The starting design was a 92-residue helical minibinder that laid its first and third helices against ubiquitin-related modifier 1 from Fungi incertae sedis. All structures and binding outcomes here were computed, not measured.

Target sequence: MTDLTIHVEFSGGMELLFNNVSKHTLQIPAKQSSGEPSRLQELIFYIRDKMMTEKQDLFVEKDTVRPGILVLINNVDWELCDELDYELEDKDEIVFISTLHGG

Starting binder: PRELSPEELKAIRIQVTLDVKFLWHRRMAKLEAAGEATEENVKQLAEDVTEEFTDYVENDPTLTDDQRRAMLVFGVEDVGMRYAAFKRKLAQ

In the binder's helix 1, Ile14, Thr17 and Leu18 covered a largely nonpolar patch formed by the target's Leu70, Ile97 and Thr99. At one end, binder Lys10 paired with target Glu9 and binder Arg13 lay against target Asn75. At the other, binder Lys21 and His25 faced the target's acidic Asp77 and Glu79. From helix 3, Arg82 reached those same acids, while its neighbours Met81 and Ala85 rested on target Val76 and Leu80. This design was the first baseline, and a mutant replaced the baseline only by outranking it.

## Mutant 1: K10N and K21R

With K10N and K21R in helix 1, the design ranked worse. Asn10 only grazed target Glu9, giving up the lysine's salt bridge. Arg21 still paired with target Asp77 and Glu79 but fitted less snugly, and binder Leu18 left target Thr99. Either substitution could have been responsible.

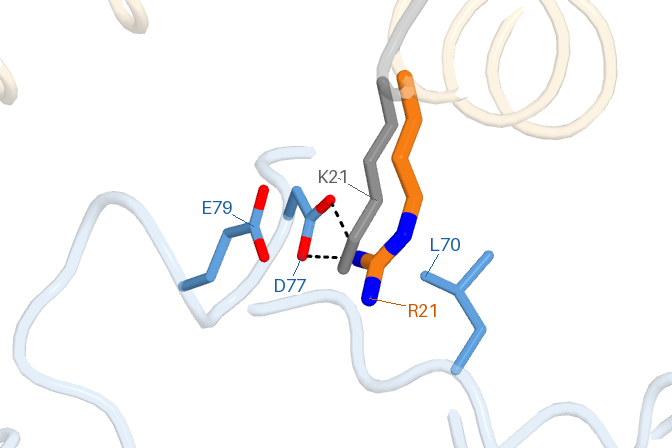
K21R is shown with the old side chain gray, the new one orange, and target Leu70, Asp77 and Glu79 blue. Throughout, dashed lines are the polar contacts of just the one model drawn; a bond that most other predictions lack is treated as absent in the text.

## Mutant 2: R82I

R82I, in helix 3, sent computed binding down sharply. Arg82 had formed salt bridges to target Asp77 and Glu79 while leaning on Leu80, whereas the mutant could not be placed reliably. Isoleucine has no charge to offer those acids, which probably explained the loss.

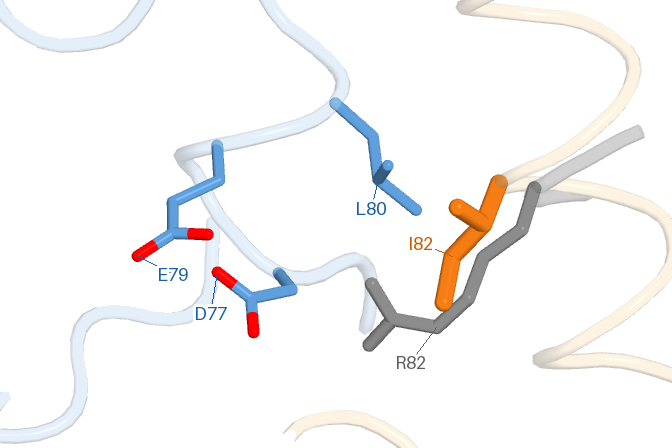
R82I is shown beside target Asp77, Glu79 and Leu80.

## Mutant 3: H25Y

The helix 1 substitution H25Y ranked worse. Tyrosine kept a hydrogen bond to target Glu79 but lost the histidine's packing against it. Binder Arg82 also lost its salt bridge to that glutamate, and binder Leu18 and Lys21 loosened from target Thr99 and Asp77, suggesting that the larger ring unsettled the surrounding fit.

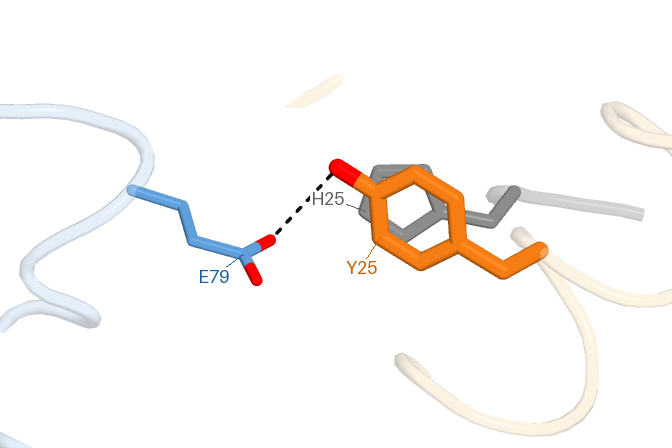
H25Y is drawn with target Glu79.

## Mutant 4: H25E

Computed binding went down with H25E. Where histidine had hydrogen-bonded to target Glu79, one carboxylate now sat close to another, and binder Arg82 no longer paired with that target residue. Charge repulsion was the likely cause.

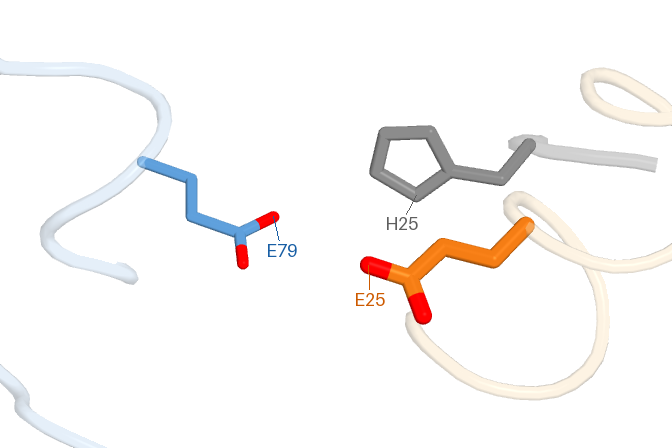
H25E appears next to target Glu79.

## Mutant 5: K10Y and R82L

Combining K10Y with R82L gave a design that ranked far worse. It lacked the positive charges that had met target Glu9 at one end of the site and Asp77 and Glu79 at the other. No dependable binding geometry emerged, so the new side chains' contacts could not be read.

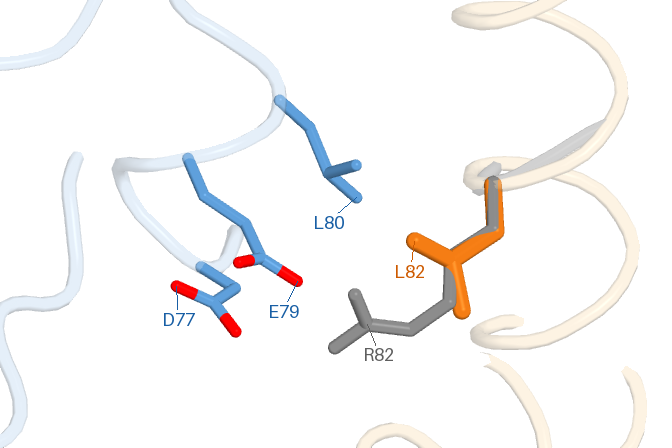
R82L is overlaid on the earlier design's pose, with target Asp77, Glu79 and Leu80.

## Mutant 6: S5T and K10H

With S5T and K10H, the design ranked better. Binder position 5, in a loop, made no lasting contact with the target as either residue. His10 stayed against target Glu9, exchanging the lysine's salt bridge for a hydrogen bond. The compact ring may have suited that strand, although neither substitution was tested alone. Both were carried into the new baseline.

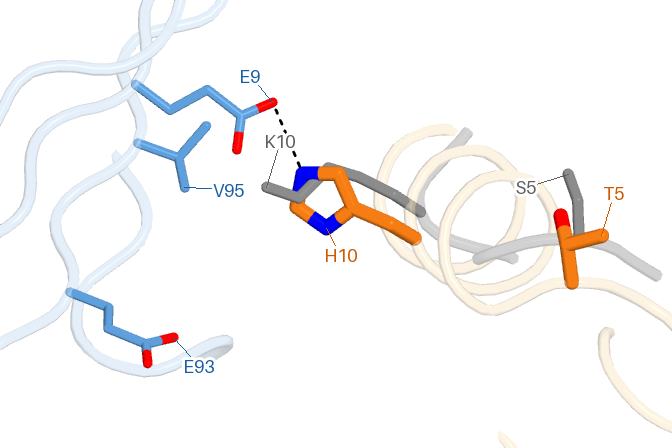
K10H and S5T are shown with target Glu9, Glu93 and Val95.

## Mutant 7: R82L

On the new baseline, R82L alone drove computed binding far down. Arginine had lain along target Asp77 and Leu80, its charge paired with Asp77 and Glu79; with leucine, the binder's placement became uncertain. A nonpolar partner for target Leu80 was apparently not enough.

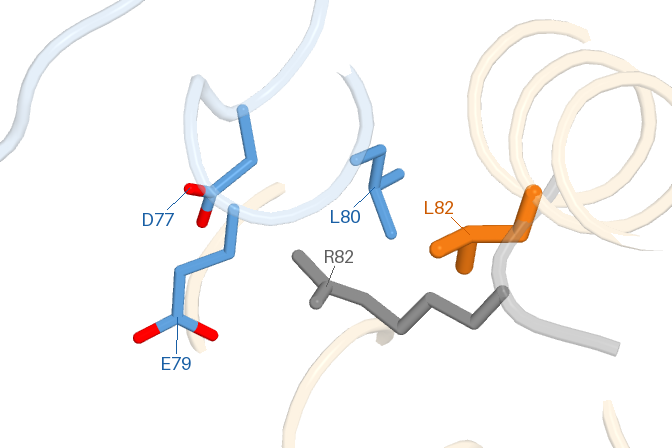
R82L is drawn among target Asp77, Glu79 and Leu80.

## Mutant 8: R82K

The R82K mutant ranked far worse. Although lysine preserved the positive charge, no convincing complex was predicted. This suggested that bridging target Asp77 and Glu79 depended on arginine's reach and its flat guanidinium group, which can donate hydrogen bonds across a wider span than lysine's amine.

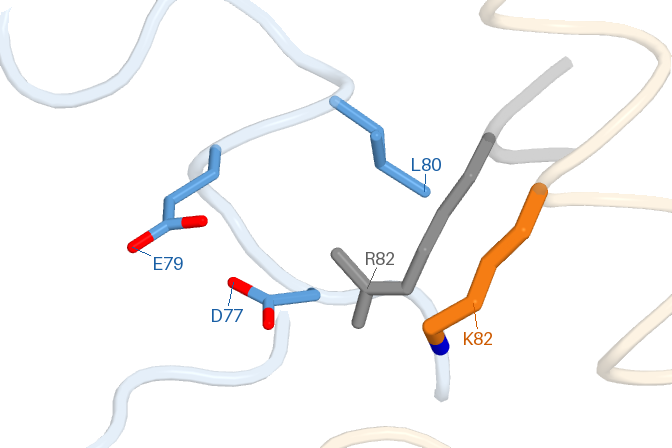
R82K appears with target Asp77, Glu79 and Leu80.

## Mutant 9: R82V

Computed binding fell steeply with R82V, and the binder had no well-defined position on the target. Short and uncharged, valine presumably could neither reach nor complement the target acids that arginine had engaged.

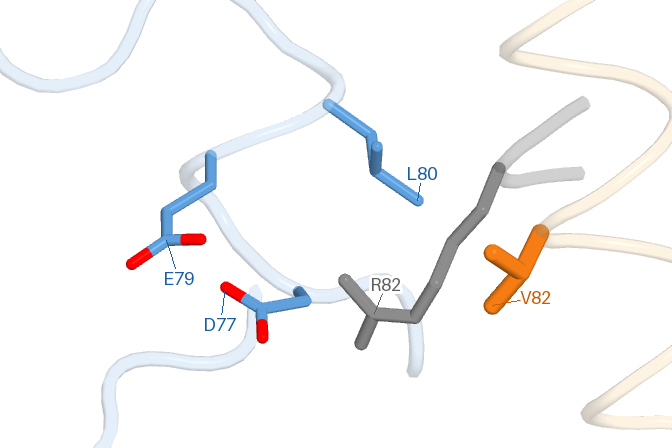
R82V is shown near target Asp77, Glu79 and Leu80.

## Mutant 10: R13L and K21H

Together, R13L and K21H in helix 1 ranked far worse. Leu13 touched target Asn75 as arginine had. His21 kept contact with target Leu70 but lost the salt bridges to Asp77 and Glu79, plausibly because histidine is shorter and mostly neutral. That looked the likelier cause, though it was not isolated. New packing of binder Thr17 and Leu18 against target Leu72 and Ile97 did not compensate.

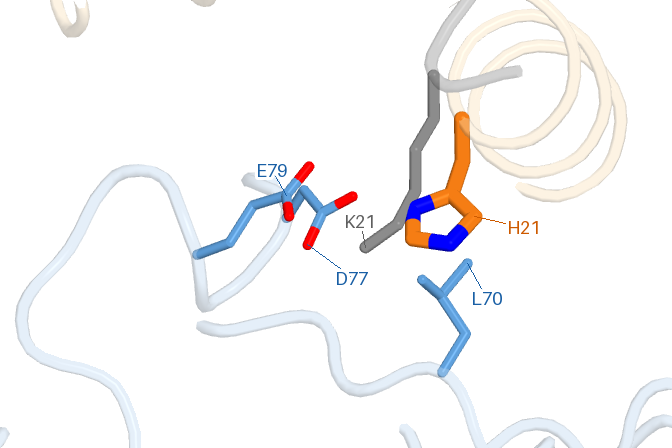
K21H is drawn with target Leu70, Asp77 and Glu79.

## Mutant 11: R13D and A85M

R13D with A85M brought computed binding down a long way. The original residues had rested on target Asn75 and Leu80, respectively, but the mutant's placement was too uncertain to show what replaced those contacts. Added negative charge near an acidic surface or added bulk on helix 3 might each have contributed.

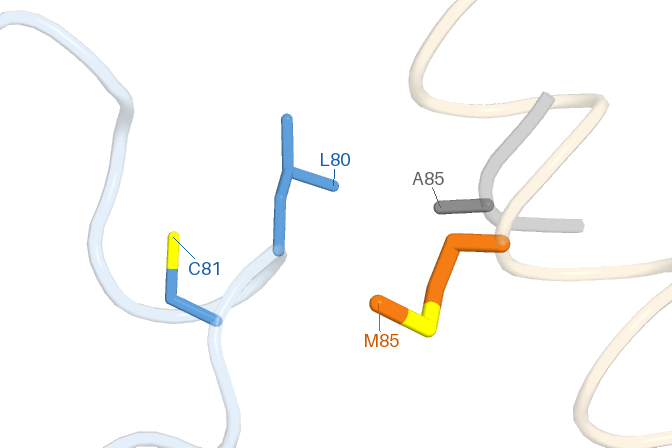
A85M is shown beside target Leu80 and Cys81.

## Mutant 12: R13Y and M81L

The design carrying R13Y and M81L ranked far worse. Tyr13 traded packing against target Asn75 for a hydrogen bond to its backbone. Leu81 gave up the methionine's contact with target Val76 and only brushed Leu80, perhaps for lack of reach. Binder His10 also loosened from target Glu9, so the loss had several possible sources.

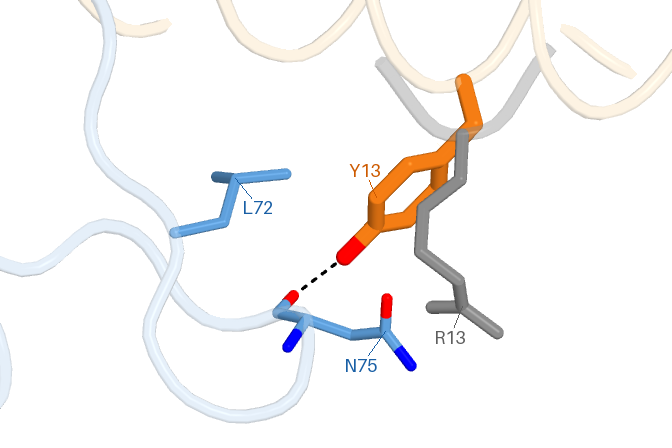
R13Y appears with target Leu72 and Asn75.

## Mutant 13: R13Q

R13Q by itself lowered computed binding. Glutamine still lay against target Asn75, so the local contact did not explain the result. Binder His10, one turn away, lost its packing against target Glu9, hinting that arginine helped to seat this end of helix 1.

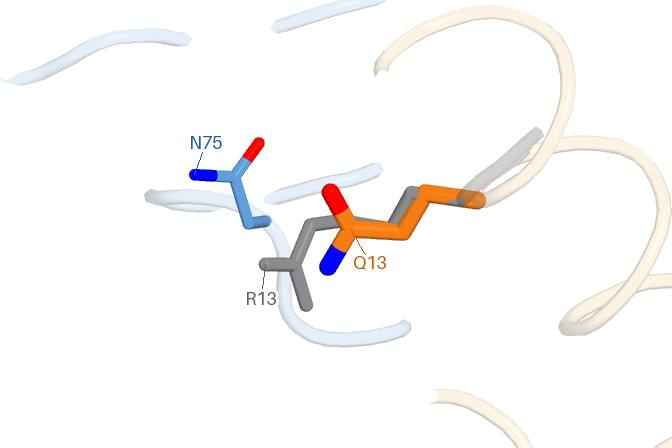
R13Q is drawn next to target Asn75.

## Mutant 14: H10E and I14V

Computed binding dropped heavily with H10E and I14V. Glu10 replaced a hydrogen bond to target Glu9 with a close approach of negative charges, while the smaller Val14 still reached target Ile97. Repulsion seemed the main problem, but a cost from trimming the nonpolar side chain could not be excluded.

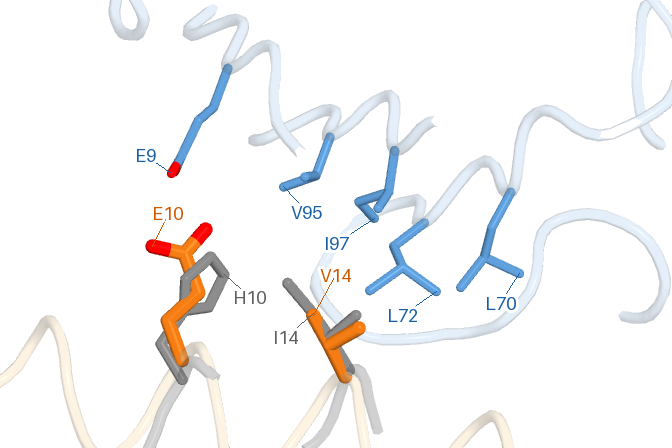
H10E and I14V are shown with target Glu9, Leu70, Leu72, Val95 and Ile97.

## Mutant 15: I14L and L18Q

The pair I14L and L18Q ranked worse. Leu14 kept contact with target Ile97 and spread onto Leu72 and Val95, whereas Gln18 stayed on target Leu70 but lost Thr99. Placing a polar amide over this largely nonpolar patch may have cost more than the broader packing returned.

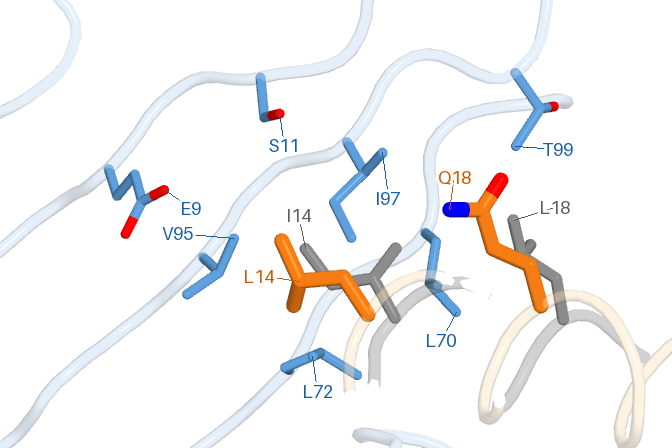
I14L and L18Q appear with target Glu9, Ser11, Leu70, Leu72, Val95, Ile97 and Thr99.

## Mutant 16: A85H

Computed binding went up with A85H, in helix 3. Alanine had simply touched target Leu80; histidine kept that contact and added a hydrogen bond to the backbone of target Glu79. A ring able to pack and hydrogen-bond at once probably suited this edge of the site. The mutant became the baseline, retaining S5T and K10H.

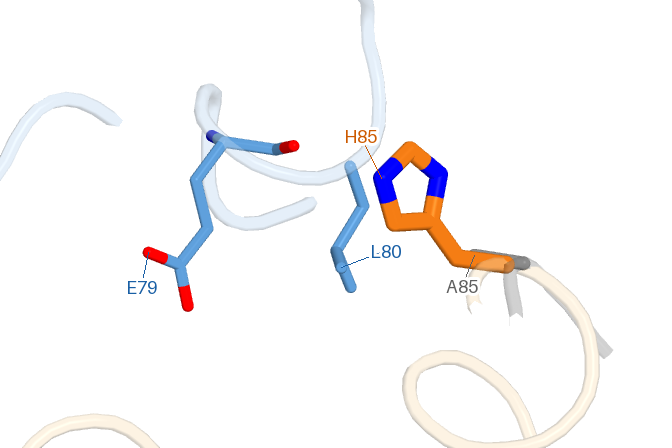
A85H is drawn beside target Glu79 and Leu80.

## Mutant 17: R82N

Against that baseline, R82N ranked far worse. The arginine's contacts with target Asp77, Glu79 and Leu80 gave way to a poorly determined complex. Asparagine can donate hydrogen bonds, but being short and neutral it was apparently no substitute, even with binder His85 nearby.

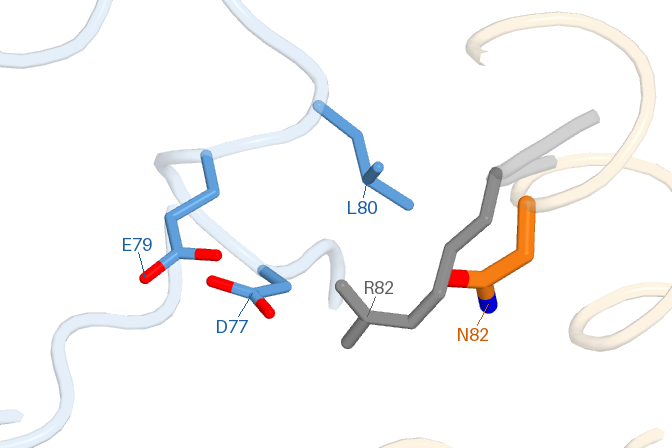
R82N is shown among target Asp77, Glu79 and Leu80.

## Mutant 18: E3P and K21R

E3P combined with K21R took computed binding down. Binder position 3, in a loop, had no persistent target contact before or after. Arg21 preserved the salt bridges to target Asp77 and Glu79, though binder His10 lost its packing against target Glu9. These contacts offered no clear explanation.

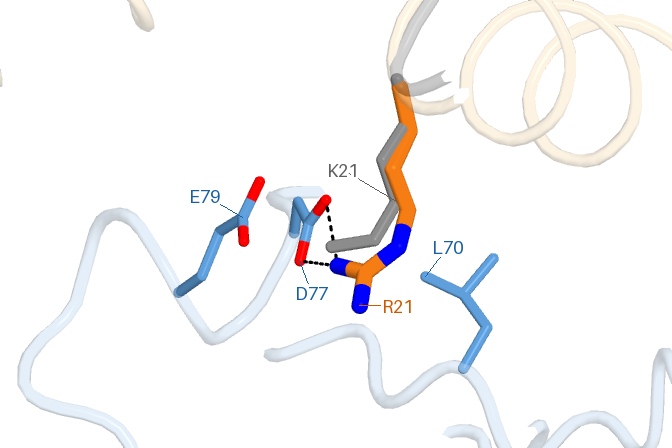
K21R appears beside target Leu70, Asp77 and Glu79.

## Mutant 19: M81A and R82E

With the adjacent substitutions M81A and R82E, the design ranked far worse. It could not be positioned with any certainty. Alanine removed most of the side chain that had covered target Val76, and glutamate reversed the charge facing target Asp77 and Glu79. Repulsion was a plausible cause, although the two effects were not separated.

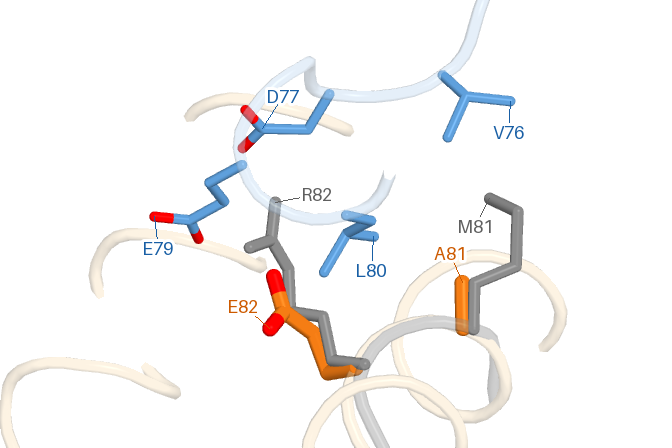
R82E and M81A are overlaid on the earlier design's pose, with target Val76, Asp77, Glu79 and Leu80.

## The resulting design

The best design was mutant 16, carrying S5T, K10H and A85H. It ranked far better than the start, and its interface was predicted with confidence.

Final binder: PRELTPEELHAIRIQVTLDVKFLWHRRMAKLEAAGEATEENVKQLAEDVTEEFTDYVENDPTLTDDQRRAMLVFGVEDVGMRYAHFKRKLAQ

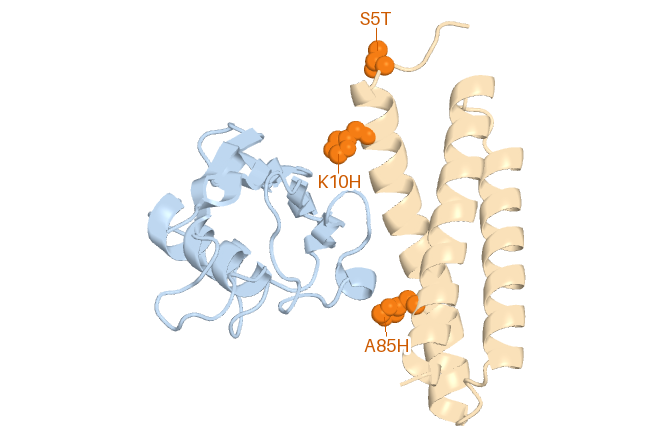
The whole final complex is shown with the target pale blue, the binder pale orange, and side chains that differ from the start as orange spheres.

## What the predictions favored

Above all, the predictions favored arginine at binder position 82, facing target Asp77 and Glu79. Every replacement tried ranked far worse, even lysine. Around the same acids they favored the binder's positively charged Lys21, although it was only varied alongside other substitutions, and its hydrogen-bonding His25 over tyrosine or glutamate. Histidine also suited the margins: at binder position 85 it reached the target backbone, and at position 10, introduced with S5T, it hydrogen-bonded to target Glu9.

Between these polar anchors, the favored binder kept nonpolar Ile14, Leu18 and Met81 over target Ile97, Leu70 and Val76, with the evidence again coming from paired substitutions. The binder's long Arg13 was preferred against target Asn75, and its Thr17 went untested. The changes to avoid, by these predictions, were acidic side chains facing target Glu9, Asp77 or Glu79, probably polar ones over the nonpolar patch, and most clearly the loss of binder Arg82.